# Mutating a helical minibinder against a bacterial sulfur carrier

A lone phenylalanine sits on a strand of our target, the bacterial molybdopterin synthase sulfur carrier subunit. Beside it runs an acidic loop, and the rest of the site mixes arginines, hydroxyl groups and nonpolar side chains. Facing this surface is an 87-residue minibinder. All structures and binding effects here come from computation, not experiment.

Target sequence: MATIRIPSTMRTLTRNQADVVIPGATVREVLANLDASYPGIGSKLLDERGAVRRYVNVFLNEDDIRALSELDTPVQDSDRLTLIPAMAGG

Starting binder: SVRRALKRIFREVRRLLPSDDGRRRYRRILELLDAGQDSRALFVFATYVDEVHAALLASPNASQADIDRILTLFEAVGAVTEVLRAQ

The binder makes contact through helices 3 and 4. On helix 3, Leu42 and Phe43 meet that target phenylalanine, Phe59, while Arg40 pairs with target Asp63 and Asp50 with target Arg5 and Arg11. On helix 4, Phe74 rests against target Thr9 and Met87.

A script picks the mutations. Each candidate is built on and compared with the reference, the best design so far.

## Candidate 1: F43E + A76R

F43E + A76R ranks far lower than the starting design. Binder Phe43 lies against target Phe59, Glu62 and Thr82, whereas Ala76 has no steady partner. The candidate cannot be placed reliably, but swapping a ring for a negative charge beside an acidic loop is a plausible cause. A76R may also contribute.

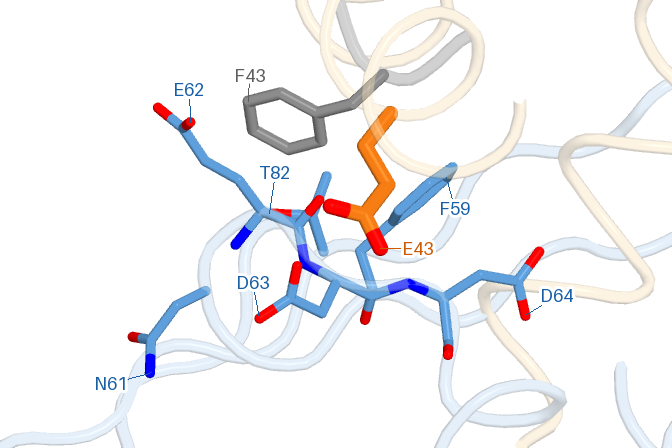
F43E overlaid on the earlier pose near target Phe59, Glu62 and Thr82, with the old side chain gray, the new one orange and target residues blue. These views use one predicted model apiece and draw its polar contacts as dashes; only those that persist from model to model count as bonds in the text.

## Candidate 2: D50L + L71W

D50L + L71W underperforms in silico. Binder Asp50 forms salt bridges with target Arg5 and Arg11 and hydrogen bonds with Ser8. Leucine can do neither and only grazes the surface. Binder Trp71 makes fuller contact with target Thr9 than Leu71 does, but the pose shifts and binder Glu82 loses its salt bridge to target Arg54.

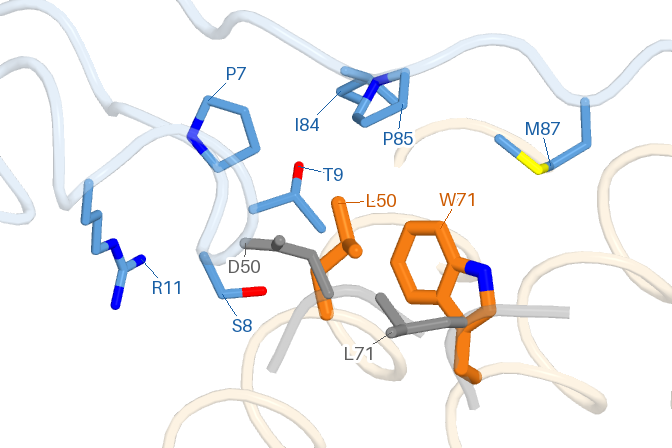
D50L + L71W with target Ser8, Thr9, Arg11 and Ile84.

## Candidate 3: R40N + F74L

R40N + F74L is predicted to be damaging. Asparagine lacks the charge that pairs binder Arg40 with target Asp63, and leucine offers less surface than Phe74 to target Thr9 and Met87. Either loss could matter, and there is no trustworthy pose to show what replaces these contacts.

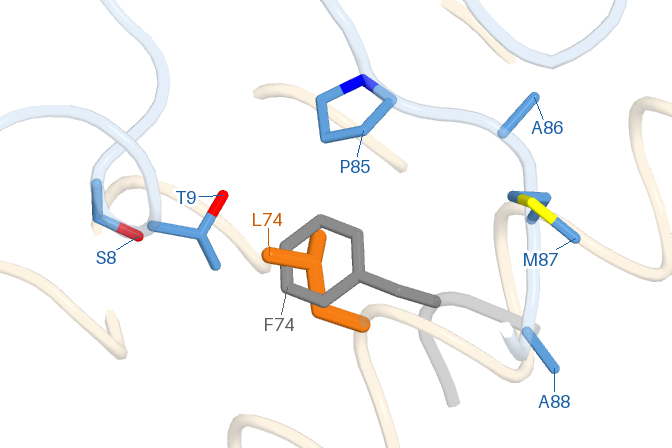
F74L near target Thr9, Pro85 and Met87.

## Candidate 4: S39D

S39D is expected to hurt. Binder Ser39 skims target Glu62, Asp63 and Asp64, and the new aspartate stays in light contact with Asp64. Repulsion between like charges is a reasonable explanation. Farther away, binder Phe74 also loses its packing against target Met87.

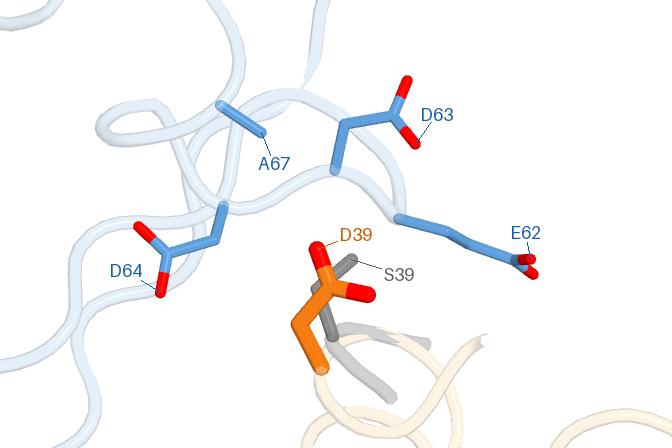
S39D beside target Glu62, Asp63, Asp64 and Ala67.

## Candidate 5: A54L

With A54L, the design ranks lower. Binder Ala54 just reaches target Ser8 and Arg11, both partners of binder Asp50. A bulky leucine might crowd this polar cluster, although the candidate's placement is too uncertain to confirm that.

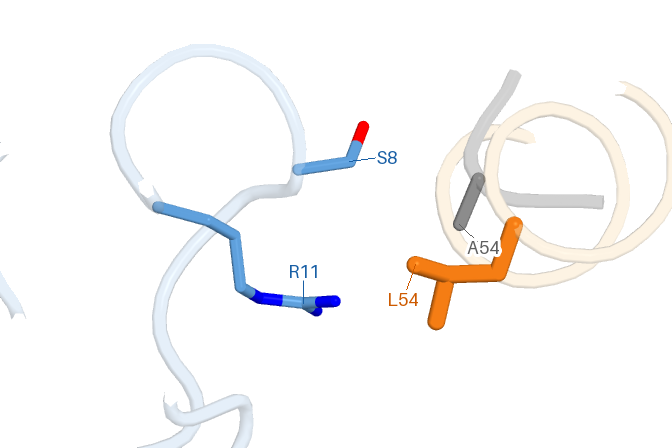
A54L next to target Ser8 and Arg11.

## Candidate 6: L42T

L42T is predicted to be tolerated, ranking about level with the reference, and is not kept. Threonine leans on target Phe59 as leucine does, suggesting that this contact does not require a large hydrophobic side chain. Binder Thr81 loses its hydrogen bond to target Asn57 at no evident net cost.

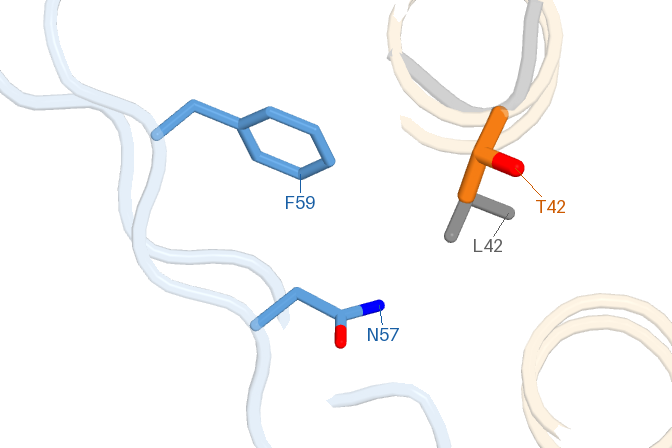
L42T with target Asn57 and Phe59.

## Candidate 7: A54P + R85K

A54P + R85K underperforms badly in silico. Binder Arg85 hydrogen bonds to target Asn57 and the backbone of Arg54 and Val56, and pairs with Asp64. Lysine keeps the charge but cannot spread hydrogen bonds as widely, while proline may distort binder helix 3. With no dependable pose, both explanations remain inferences.

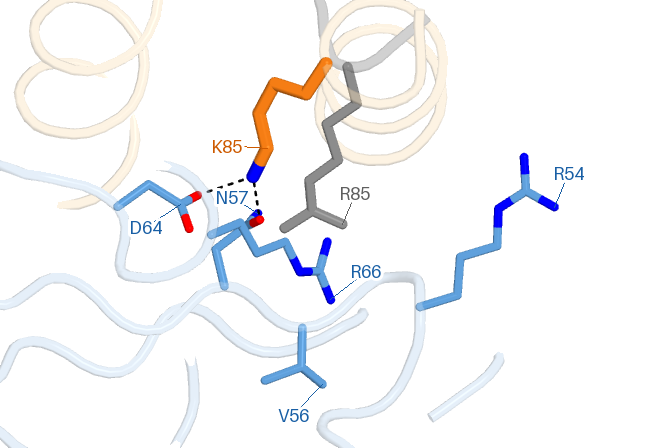
R85K among target Arg54, Val56, Asn57, Asp64 and Arg66.

## Candidate 8: E75G

E75G ranks higher and becomes the reference. Binder Glu75 only brushes target Met87, and glycine likewise brushes Met87 and Ala88. The gains appear elsewhere: binder Asp50 and Phe74 now pack against target Ile84, and binder Val77 against target Ala86. Removing a long, charged side chain may let helix 4 settle more snugly against this nonpolar stretch.

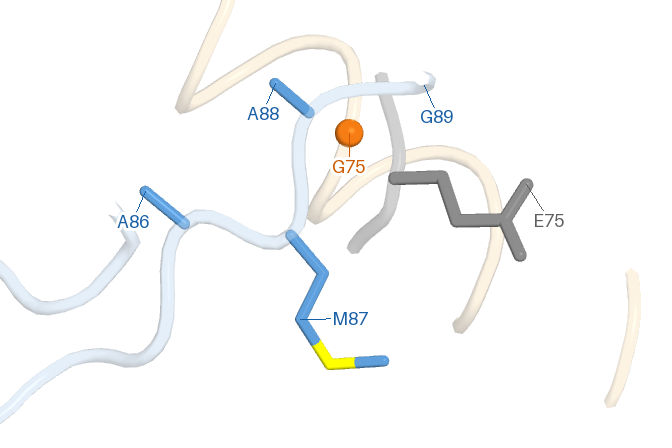
E75G alongside target Ala86, Met87, Ala88 and Gly89.

## Candidate 9: E51Y + F74E

E51Y + F74E is predicted to be severely damaging. In the reference, binder Glu51 forms a salt bridge with target Arg5, and Phe74 nestles among target Thr9, Ile84, Pro85 and Met87. The mutations remove a matched charge and put another at a largely nonpolar patch. Both seem unfavorable, though no reliable pose emerges.

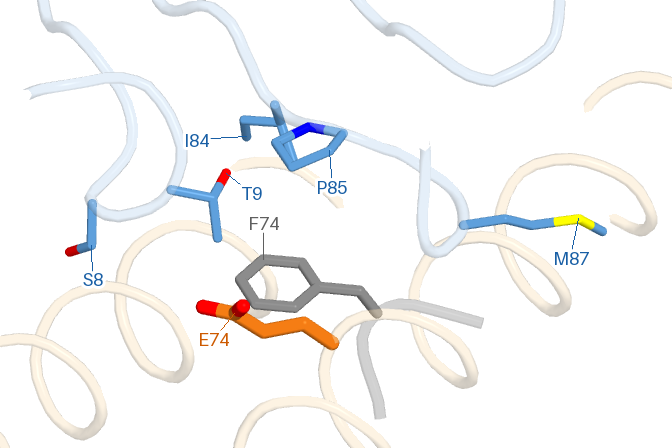
F74E facing target Thr9, Ile84, Pro85 and Met87.

## Candidate 10: S39T + R40H

S39T + R40H ranks much lower. Binder Thr39 presses against target Asp63 and Asp64 but lacks serine's hydrogen bond to the Asp64 backbone. Binder His40 retains contact with target Glu62 without arginine's salt bridge to Asp63. Packing by binder Asp50 and Phe74 against target Ile84 also disappears, so the disturbance seems to spread across the interface.

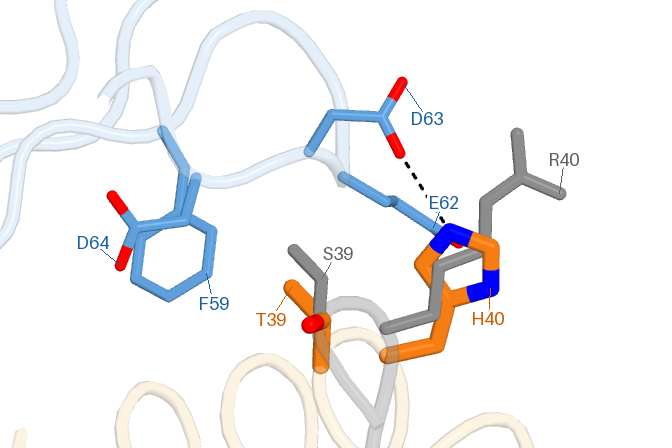
S39T + R40H by target Phe59, Glu62, Asp63 and Asp64.

## Candidate 11: F74W

F74W underperforms in silico. Binder Phe74 packs against target Thr9, Ile84, Pro85 and Met87, but tryptophan retains only Pro85 and loses the backbone hydrogen bond to Met87. The larger ring probably fits this patch less well. Hydrogen bonds gained by binder Arg85 do not make up the difference.

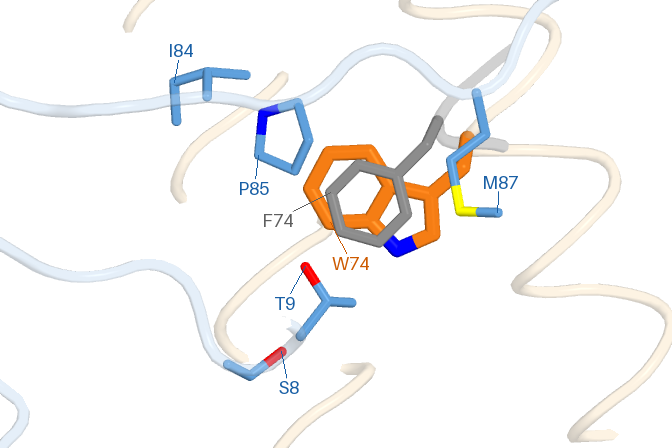
F74W with target Thr9, Ile84, Pro85 and Met87.

## Candidate 12: R40M

R40M is expected to hurt. Methionine still lies along target Glu62, as binder Arg40 does, but cannot form the salt bridge with target Asp63. This single mutation suggests that a long side chain is not enough here and that the positive charge matters.

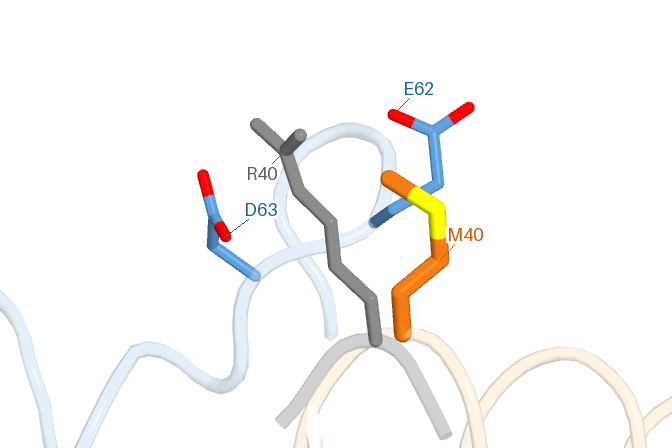
R40M beside target Glu62 and Asp63.

## Candidate 13: F43H + T47W

The F43H + T47W candidate ranks far below the reference. Histidine offers target Phe59 a smaller, more polar ring than binder Phe43. Tryptophan adds considerable bulk where binder Thr47 lightly meets target Arg5, Thr82 and Ile84. The new arrangement is uncertain, and the two effects cannot be separated.

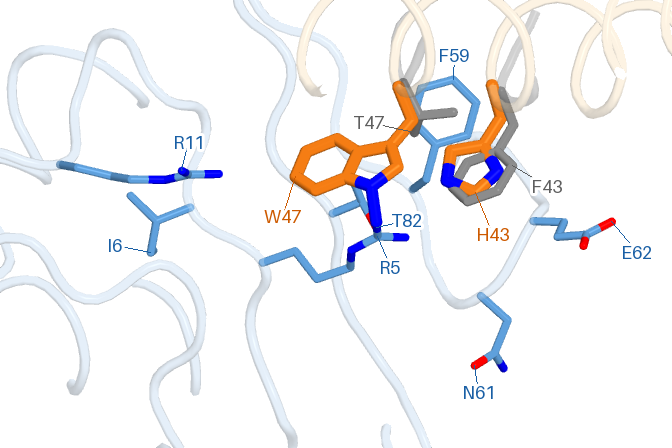
F43H + T47W near target Arg5, Phe59, Glu62 and Thr82.

## Candidate 14: E51D

E51D outperforms the reference in silico and is carried forward with E75G. Aspartate preserves the salt bridge from binder position 51 to target Arg5 with a side chain one carbon shorter. Binder Thr47 now packs against that arginine too. The shorter acid may hold it in a better position against helix 3.

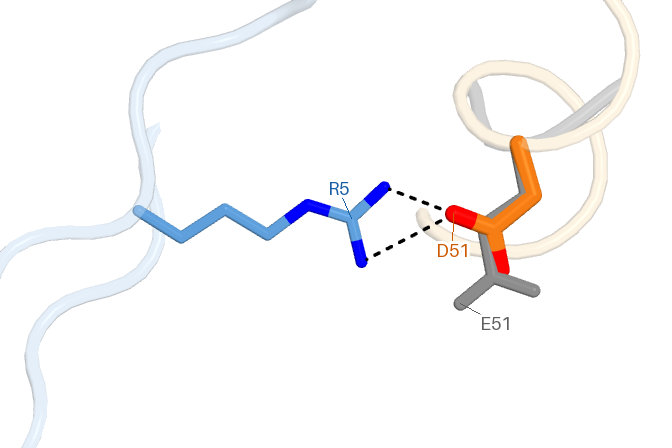
E51D with target Arg5.

## Candidate 15: D50L + A54M

D50L + A54M is expected to hurt greatly. Leucine again gives up binder Asp50's salt bridges to target Arg5 and Arg11 and its hydrogen bonds to Ser8. Binder Met54 packs against target Ser8, which alanine hardly reaches, but that seems a poor exchange. Both D50L candidates point toward a need for the acid, though neither tests it alone.

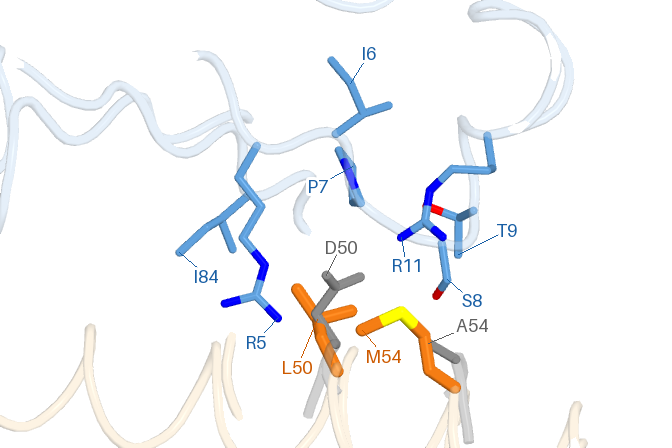
D50L + A54M around target Arg5, Pro7, Ser8 and Arg11.

## Candidate 16: I9R + V77I

I9R + V77I is predicted to be advantageous, and both mutations join the reference. Binder Val77 rests on target Ala86, and isoleucine's extra carbon extends that contact to Ile84. Binder position 9, on helix 1, has no steady target contact before or after. V77I is thus the likelier contributor, but it is not tested alone. Some contacts also vanish, including binder Leu42 with target Phe59 and binder Phe74 with target Ile84.

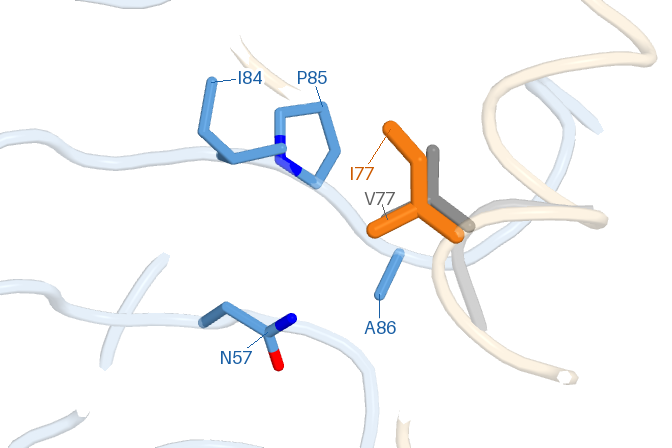
V77I near target Asn57, Ile84, Pro85 and Ala86.

## Candidate 17: F43R + H53F

F43R + H53F ranks far lower. Binder Arg43 still reaches target Phe59 and Glu62 but drops phenylalanine's contacts with Asn61 and Thr82. Binder Phe53 keeps histidine's packing against target Thr9 yet cannot make its hydrogen bond to Ser8. The pair probably mismatches both spots, adding charge at a packing site and removing polarity beside a hydroxyl.

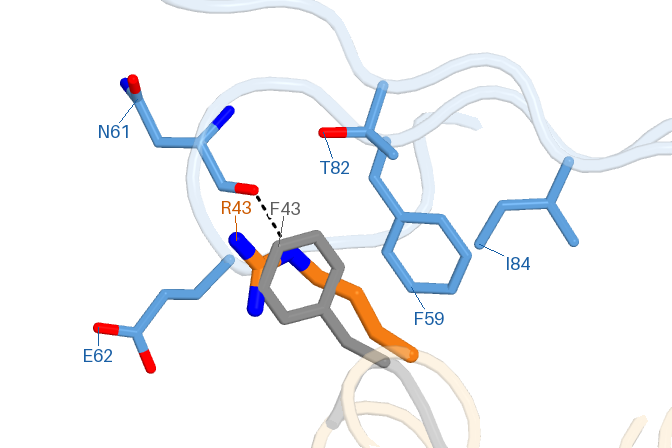
F43R among target Phe59, Asn61, Glu62 and Thr82.

## Candidate 18: F74W + R85A

In silico, F74W + R85A underperforms by a wide margin. Binder Trp74 keeps target Thr9 and gains a backbone hydrogen bond with Met87, but leaves Pro85. Shortening binder Arg85 removes its packing against target Arg66, along with a like-charge pairing. F74W already ranks lower alone in an earlier reference, and R85A may add to the cost.

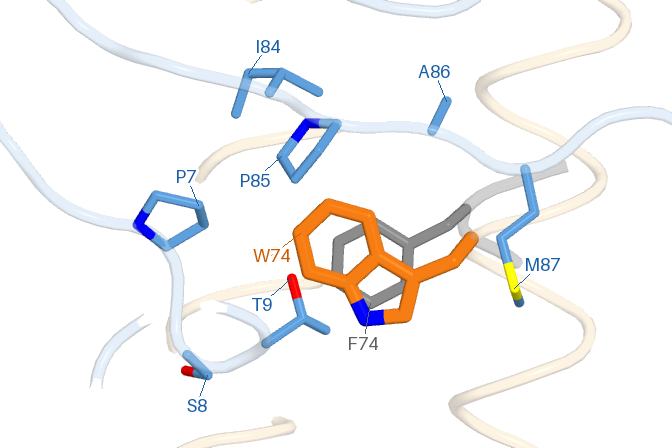
F74W beside target Thr9, Pro85, Ala86 and Met87.

## Candidate 19: G78E

G78E is predicted to be damaging. Glutamate keeps binder Gly78's backbone hydrogen bond to target Ala86 and adds packing against target Tyr55 and Ala86. However, binder Ile77 loses touch with target Ile84. A side chain where the backbones approach so closely may disturb the neighboring fit.

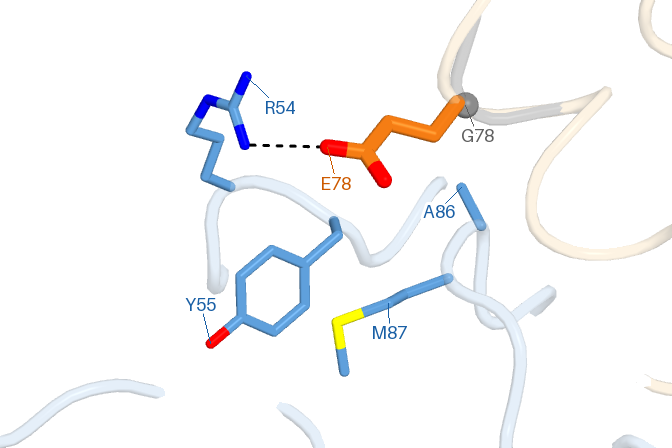
G78E with target Arg54, Tyr55, Ala86 and Met87.

## The final design: I9R + E51D + E75G + V77I

The best design is candidate 16, which ranks far higher than the start and has a confidently predicted interface.

Final binder: SVRRALKRRFREVRRLLPSDDGRRRYRRILELLDAGQDSRALFVFATYVDDVHAALLASPNASQADIDRILTLFGAIGAVTEVLRAQ

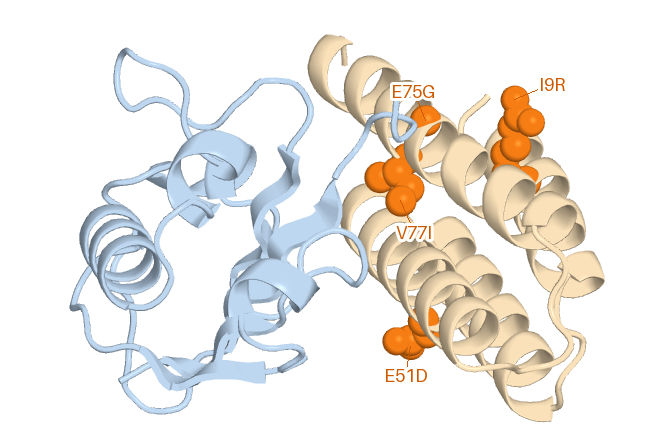
The final complex, with the target pale blue, the binder pale orange and the side chains changed by I9R + E51D + E75G + V77I as orange spheres.

## What this target wants from a binder

On binder helix 3, the predictions favor matched charges on either side of an aromatic contact. Arg40 answers the target's acidic loop, Phe43 covers target Phe59, and the short acids Asp50 and Asp51 engage target Arg5. Binder Asp50 also pairs with target Arg11 and, like binder His53, hydrogen bonds to target Ser8. The case for positions 43, 50 and 53 rests on contacts and paired mutations, while position 42 tolerates threonine on its own.

On helix 4, they favor a close nonpolar fit along target Ile84 through Met87: phenylalanine at 74, glycine at 75 and 78, and probably isoleucine at 77. Binder Thr81 and Glu82 add polar links to target Asn57 and Arg54, and binder Arg85 appears worth keeping.

The predictions argue against an acid at binder position 39, loss of charge at 40 or 50, and charged or polar replacements for Phe43. They also disfavor bulk or proline at 54, tryptophan at 74 and glutamate at 78.